# Designing a minibinder for an archaeal acyl-CoA thioesterase

An exposed protein strand poses a chemical problem: a partner must replace the water around its backbone while accommodating greasy and charged side chains nearby. Here the strand belongs to an acyl-CoA thioesterase from Euryarchaeota. Every structure and binding effect described is a computational prediction, not a measurement.

Target sequence: MFTIKVTPRFGDVDGLGHINNVVLGNWFELGRNPVFRLFEPNLNLSYDTWTLIMAHTDFDFLDELFYQYDVEIRTYVSRIGTKSFTTYHEAWQEGRLCVKGEAVAVHYDFKNKVTMPIPEHIKKQLLEHFIELPEKK

Starting binder: HMRIRIYLFPGSQTLVIVVEKGGKVKAVVIEEDDDGNITINIYEDAAKLADEVEEKFDDIFLN

Co-folded model of the target and the binder:
């Protein structure tokens, strides 16, 4: 599991003092950086080095996030496939699970525009952060 | 309680946004054809479409 702490900014709030839902996409992405570093340790975004496409993201807004308190972002790996993996994210505030979501990253050759297998040594590293999620229904 | 799901199909230049709230499912589908034309379709009752999109996504990307 990876974890980061985010301190809400005034620009993150709506007119009612609640955190704007769009901001969660940015915070979950920030929480994925340790996972991205498994593929590219320097976070170099050139076509020659970067190999990930974010093909899916979802958000389940369970409770409101407020300006006054820090937010803990937790990041796990919930699925490891041949050419893709899923990250699972949680946003916690004051002991409440407020937002959860998944994102699918695809291992991709940008030069040739094709998917490619995840290297086995990276799959082993992803597995160190694995969580089994309950079936969705 | 509200759920938002976003799917990107880069091979077909398709973006799908699904919003579910209170048992209602709505979607926006944005597509670019080979000529660069953009279409935007809004579905006010999108539960079946959302299931089909998720199945297609899983078949392409989750294996």
């Amino acid at each position: 599991m990876f974890t980061i702490k985010v301190t809400p900014r005034f620009g993150d709030v709506d007119g009612l003092g609640h955190i704007n839902n769009v901001v969660l996409g940015n915070w979950f992405e920030l929480g994925r950086n340790p996972v991205f570093r498994l593929f590219e340790p320097n976070l170099n975004l050139s076509y020659d080095t970067w190999t990930l496409i974010m093909a899916h993201t979802d958000f389940d807004f369970l409770d409101e996030l407020f300006y006054q308190y820090d937010v803990e972002i937790r990041t796990y790996v919930s699925r490891i496939g041949t050419k893709s993996f899923t990250t699972y994210h949680e946003a916690w505030q004051e002991g409440r699970l407020c937002v959860k979501g998944e994102a699918v990253a695809v291992h991709y050759d940008f030069k040739n525009k094709v998917t490619m297998p995840i290297p086995e040594h990276i799959k082993k590293q992803l597995l160190e952060h694995f969580i089994e999620l309950p079936e969705k229904k | 309680h509200m759920r938002i799901r976003i799917y990107l199909f880069p091979g077909s230049q398709t973006l799908v946004i699904v919003v579910e709230k209170g048992g209602k499912v709505k979607a926006v589908v944005i597509e670019e054809d080979d000529d660069g034309n953009i279409t935007i379709n809004i579905y006010e009752d999108a539960a079946k479409l959302a299931d089909e999109v998720e199945e297609k996504f899983d078949d392409i990307f989750l294996n």

The binder's first strand pairs with target residues Ala55 to Phe61, while its helix and tail lie near target Arg79, Ser84, Val104 and Val106. Each variant changes the binder and is compared with the working design, the best so far.

## Variant 1

Could Arg3Met + Tyr7Asn + Phe57Val cost the binder some grip? Yes, the predicted grip loosens, and no reliable binding arrangement emerges. The changes remove a salt bridge to target Asp58 and two aromatic rings beside target His56; any of these losses could matter.

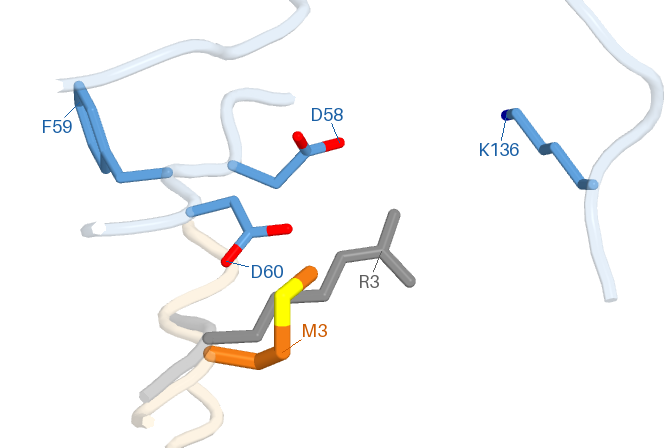
Arg3Met near target Asp58, Phe59, Asp60 and Lys136, with the old side chain gray, the new one orange and target residues blue. Each close-up shows one of several predicted models, with close polar atoms joined by dashes; a bond that most other predictions lack is treated as absent in the text.

## Variant 2

Is Ile4Leu + Tyr7Lys + Phe61Asn deleterious to binding? Yes, it is predicted to be, and the binder's placement becomes uncertain. The original residues rest against target Phe61, His56 and Val106, respectively. Trading two rings for polar groups may sacrifice nonpolar contact.

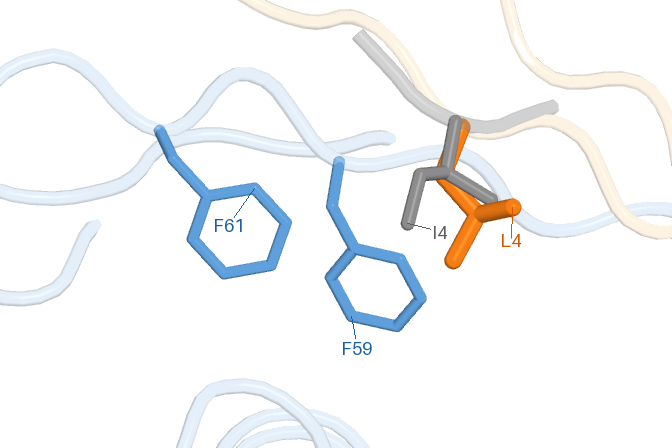
Ile4Leu beside target Phe59 and Phe61.

## Variant 3

Is Phe57Leu harmful or helpful to the complex? Harmful, by prediction, with no dependable docking position. The helix's Phe57 covers target Ala55, His56 and Val104. Leucine is also hydrophobic, so the ring's size or flatness probably matters.

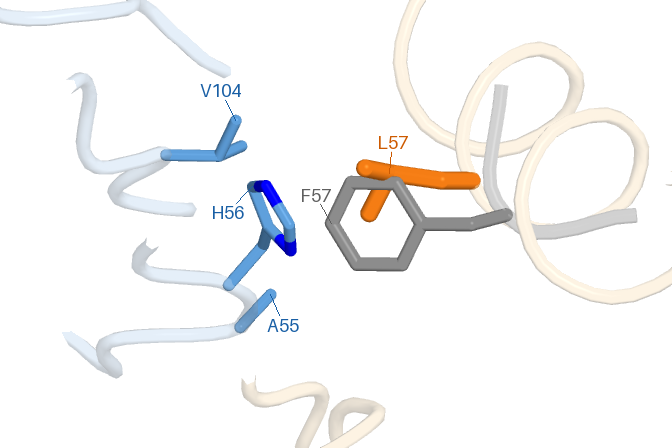
Phe57Leu beside target Ala55, His56 and Val104.

## Variant 4

Is Ile4Met bad news for binding? No, predicted binding stays about level. This strand residue keeps its backbone hydrogen bond to target Phe59, while its side chain trades contact with target Phe61 for Phe59. The working design keeps isoleucine.

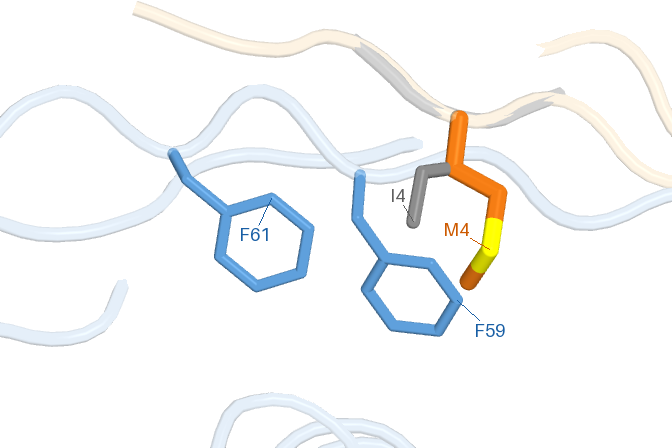
Ile4Met beside target Phe59 and Phe61.

## Variant 5

Could Leu8Val + Leu62Lys + Asn63Ala loosen the binder's hold? No, the modelled hold is much as before, and the changes are not kept. Val8 preserves the pairing with target Ala55. In the tail, Lys62 loses contact with target Val104 and a hydrogen bond to Arg79, whose positive charge it now shares. Ala63's new backbone bond to target Thr82 may compensate.

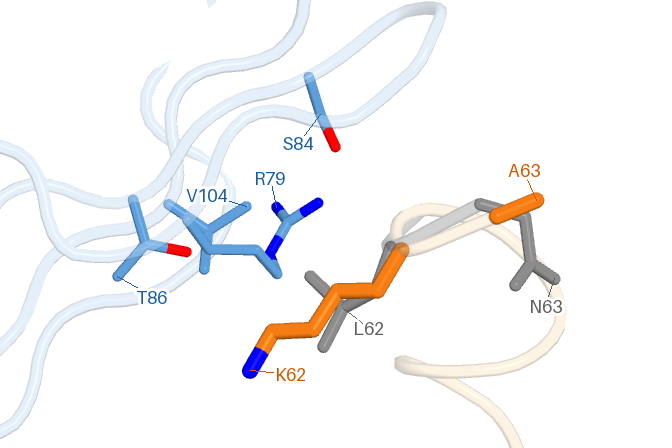
Leu62Lys + Asn63Ala near target Arg79, Ser84, Thr86 and Val104.

## Variant 6

Is Pro10Phe deleterious to binding? No, it is predicted to be highly advantageous, and it enters the working design. Proline, in the loop after the first strand, has no stable target contact. Phenylalanine reaches target Ile53, Ala55, Val106 and Tyr108, probably shielding a hydrophobic patch from water.

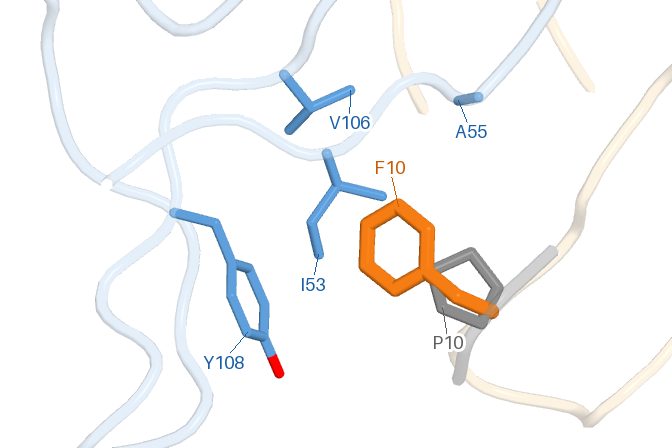
Pro10Phe among target Ile53, Ala55, Val106 and Tyr108.

## Variant 7

Does Leu62Phe harm or help the complex? It is predicted to harm it. The ring still touches target Arg79 and Val104, but the backbone bond to Arg79 disappears, as does one that binder Asn63 makes to target Thr82 in the working design. The rigid bulk may displace the tail.

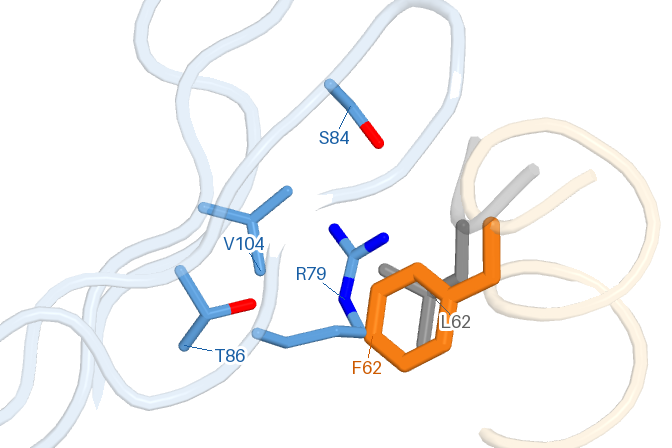
Leu62Phe near target Arg79, Ser84, Thr86 and Val104.

## Variant 8

Is Met2Gln + Leu62Asp + Asn63Lys bad news for binding? Yes, predicted binding suffers badly. Gln2 keeps its strand pairing but exchanges side-chain packing on target Phe61 for a hydrogen bond to Asn21. Both tail residues let go of the target, despite Asp62's opposite charge to target Arg79, and binder Phe10 leaves target Tyr108.

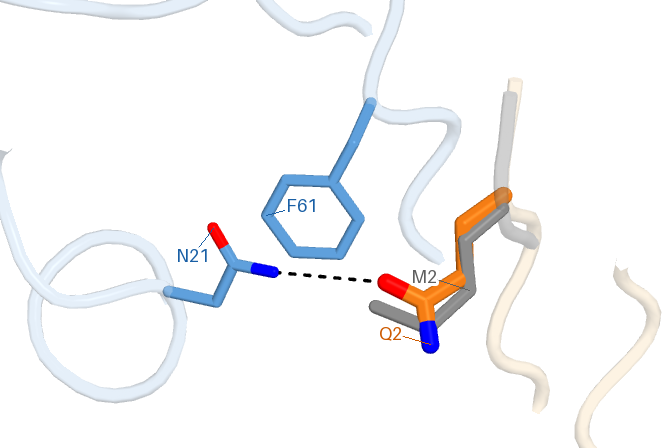
Met2Gln beside target Asn21 and Phe61.

## Variant 9

Could Phe57Tyr cost the binder some grip? Yes, the predicted grip loosens greatly, leaving no trustworthy arrangement. Only a hydroxyl is added, suggesting that the spot by target Ala55, His56 and Val104 lacks room or a hydrogen-bond partner for it.

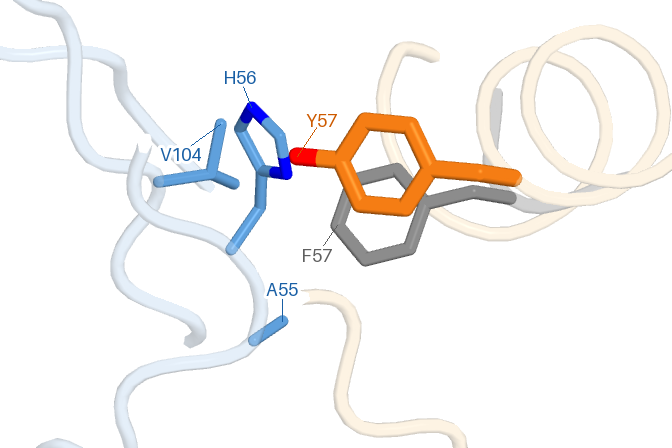
Phe57Tyr beside target Ala55, His56 and Val104.

## Variant 10

Is Ile6Trp + Gly11Glu + Thr14Ile deleterious to binding? No, the prediction improves, and all three changes carry forward. Trp6 retains isoleucine's backbone bonds, spreads across target Met54 to Thr57 and adds a hydrogen bond to Thr57. Binder Arg3 also gains a salt bridge to target Asp58. Positions 11 and 14 make no lasting target contact, but the credit cannot be divided.

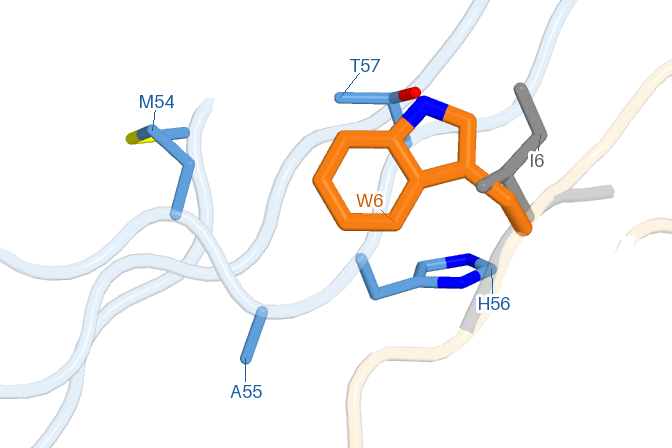
Ile6Trp beside target Met54, Ala55, His56 and Thr57.

## Variant 11

Is Trp6Ile + Val18Ile + Glu32Gln harmful or helpful? Helpful, by prediction, and this becomes the working design. Ile6 gives up tryptophan's extra contacts, Arg3's salt bridge goes, and positions 18 and 32 stay off the interface. Contacts do not explain the gain; effects on the binder's own fold might.

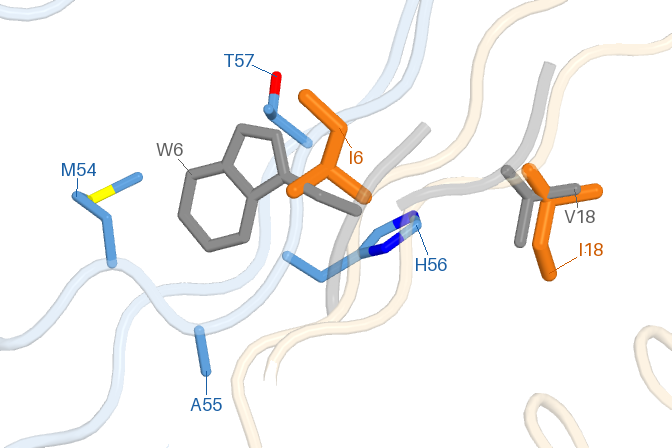
Trp6Ile + Val18Ile, with target Met54, Ala55, His56 and Thr57.

## Variant 12

Is Arg5Ser + Asn41Thr + Asp59Glu bad news for binding? No, the computed result is neutral, so the working design stands. Ser5 only grazes target Asp58, where arginine rested, while binder Arg3 forms salt bridges to target Asp58 and Asp60, perhaps compensating. The other two positions lie off the interface.

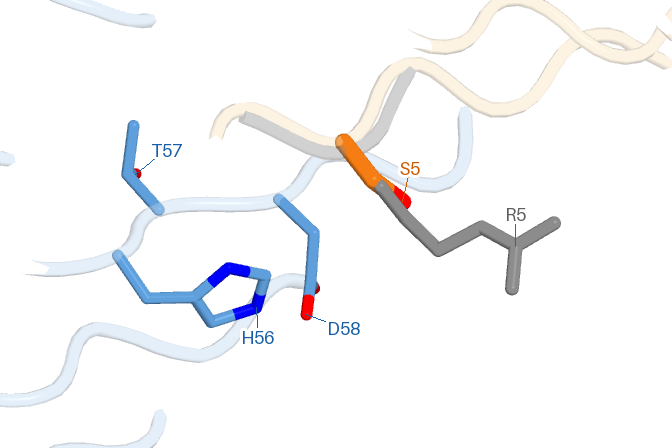
Arg5Ser beside target His56, Thr57 and Asp58.

## Variant 13

Could Ile4Trp weaken the binder's grip? No, the predicted grip is about the same, and isoleucine stays. Tryptophan keeps the backbone bond and extends beyond target Phe61 to Asn21, Val22 and Phe59. This position seems roomy, with little reward for filling it.

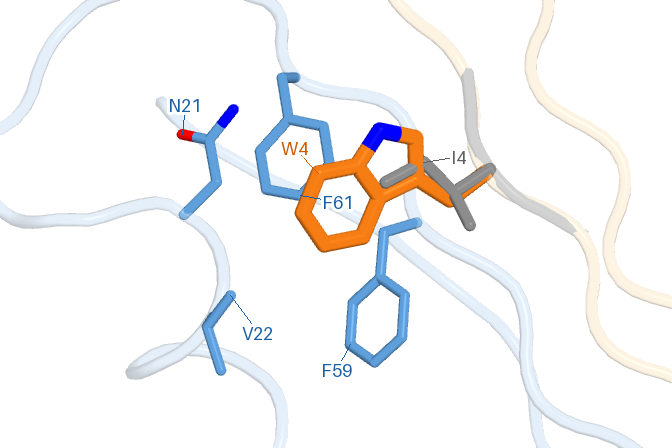
Ile4Trp among target Asn21, Val22, Phe59 and Phe61.

## Variant 14

Is Ile4Gln + Arg5Gln + Tyr7Leu deleterious to binding? Yes, severely so in the prediction, which no longer places the binder with confidence. The original strand residues touch target Phe61, Asp58 and His56, respectively. A polar amide among target aromatics, or losing Tyr7's ring, could be responsible.

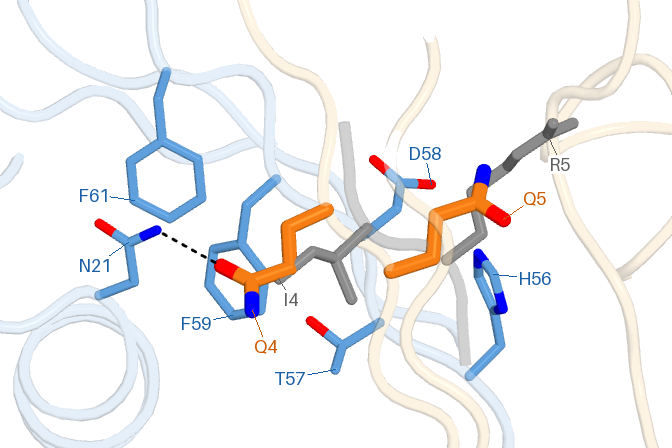
Ile4Gln + Arg5Gln near target Asn21, His56 to Phe59, and Phe61.

## Variant 15

Is Arg3Glu + Arg5Asn + Phe57Leu harmful or helpful? It is predicted to be very harmful. Glu3 brings negative charge near target Asp60, and Leu57 loses target Val104. Asn5 gains a hydrogen bond to target His56, but binder Ile6 loses one. The result fits the earlier cost of Phe57Leu alone.

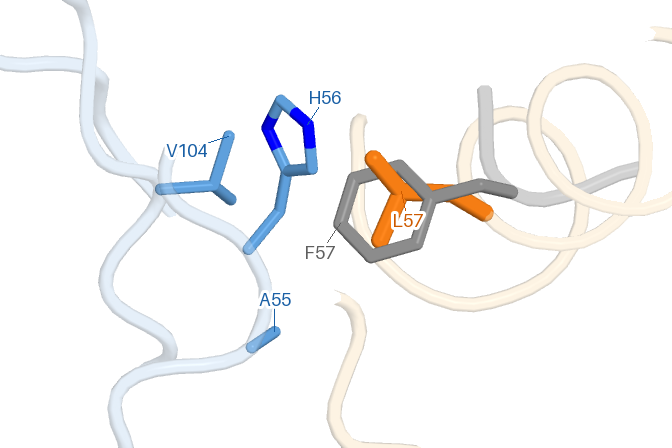
Phe57Leu beside target Ala55, His56 and Val104.

## Variant 16

Is His1Asn + Leu8His + Phe10Met bad news for binding? Yes, predicted binding falls. Asn1 only brushes target Leu62, where histidine rested, while His8 keeps the pairing with target Ala55. Met10 reaches target Ile53 and Ala55 but misses Val106 and Tyr108, a plausible source of the decline.

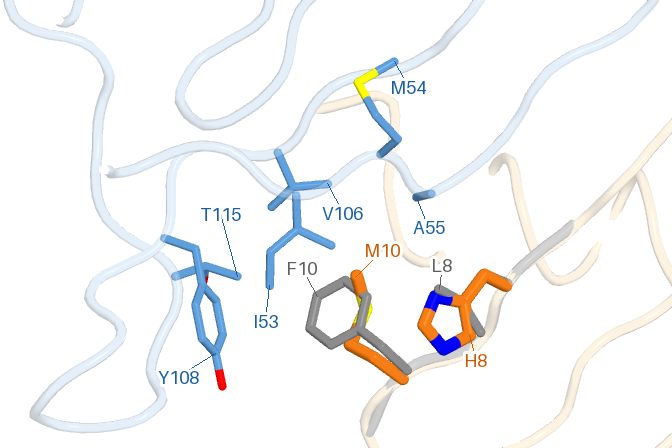
Phe10Met + Leu8His near target Ile53, Met54, Ala55, Val106, Tyr108 and Thr115.

## Variant 17

Could Met2Ala + Arg3Glu + Phe57Tyr cost the binder some grip? Yes, the modelled grip loosens sharply. Ala2 keeps its backbone bond to target Phe61 but loses the side-chain packing, and Glu3 makes little contact. Tyr57 touches the same residues as phenylalanine, though its hydroxyl may again be costly.

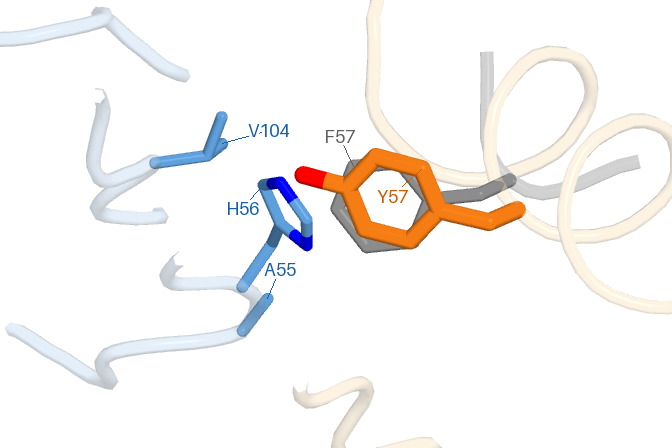
Phe57Tyr beside target Ala55, His56 and Val104.

## Variant 18

Is Tyr7Phe + Phe57Leu + Asn63Gly deleterious to binding? Yes, strongly, by prediction. Phe7 still lies against target His56, but Leu57 loses target Ala55 and Val104. The tail's backbone bonds to target Arg79 and Thr82 also vanish, perhaps because glycine adds flexibility.

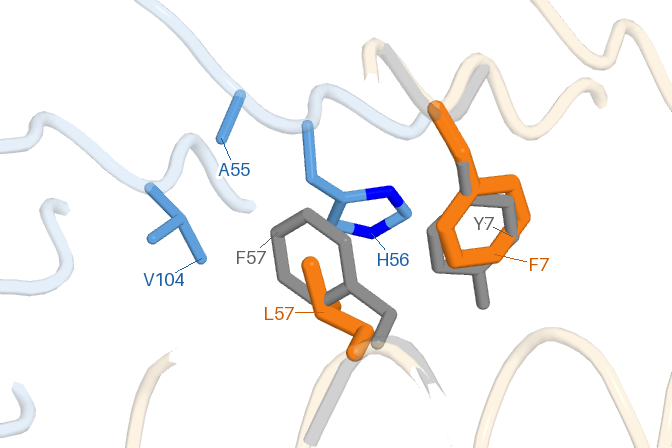
Phe57Leu + Tyr7Phe near target Ala55, His56 and Val104.

## Variant 19

Is Leu8Glu + Phe61Met + Leu62Phe harmful or helpful? Very harmful, in the prediction. Met61 and Phe62 touch more target residues than their predecessors, and binder Asp58 gains a salt bridge to target Arg79, so contacts alone do not explain it. Glu8 keeps its pairing with target Ala55, but charge beside that nonpolar residue may be costly, and Leu62Phe is already unfavorable alone.

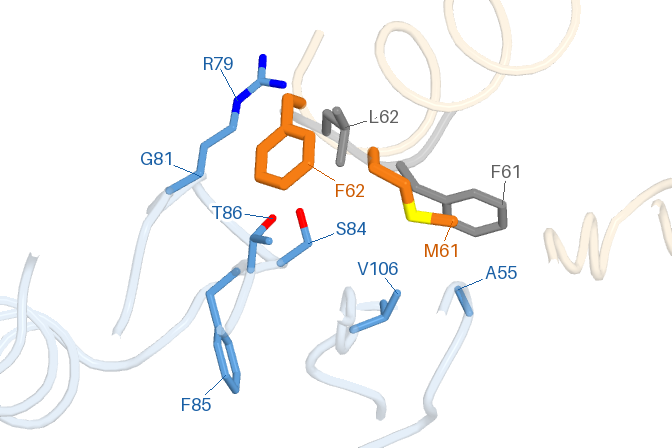
Leu62Phe + Phe61Met near target Ala55, Arg79, Gly81, Ser84 to Thr86, and Val106.

## What this target wants

The best design is variant 11, carrying Pro10Phe + Gly11Glu + Thr14Ile + Val18Ile + Glu32Gln. Its interface is confidently modelled, and it is predicted to bind far better than the starting binder.

Final binder: HMRIRIYLFFESQILVIIVEKGGKVKAVVIEQDDDGNITINIYEDAAKLADEVEEKFDDIFLN

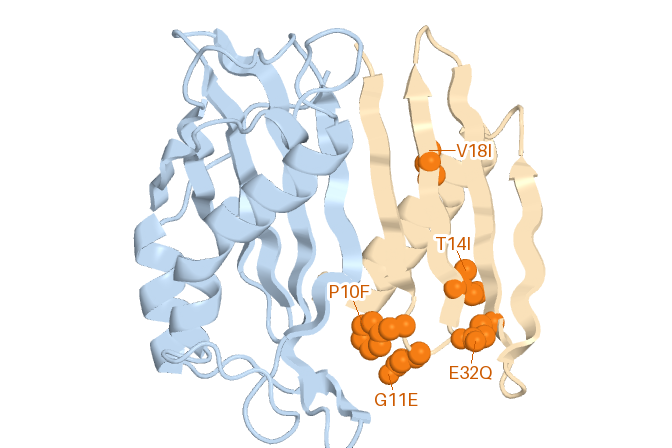
The final complex, with the target pale blue, the binder pale orange and side chains that differ from the start as orange spheres.

The predictions favor a strand whose positions 2, 4, 6 and 8 pair through their backbones with target Phe61, Phe59, Thr57 and Ala55. Nonpolar side chains suit these positions, with isoleucine, methionine and tryptophan comparable at 4. Binder Tyr7 against target His56 and binder Phe61 against Val106 appear worth keeping, although neither is changed alone.

The clearest predicted preferences are for phenylalanine at 10, over target Ile53, Ala55, Val106 and Tyr108, and at 57, over target Ala55, His56 and Val104. Leucine at 62 suits a tail held by backbone bonds to target Arg79 and Thr82.

The predictions argue against smaller side chains or tyrosine at 57 and phenylalanine at 62. Acidic residues at 3, 8 and 62 also look unfavorable, though they appear only in combinations. Extra contacts or salt bridges do not in themselves guarantee better predicted binding.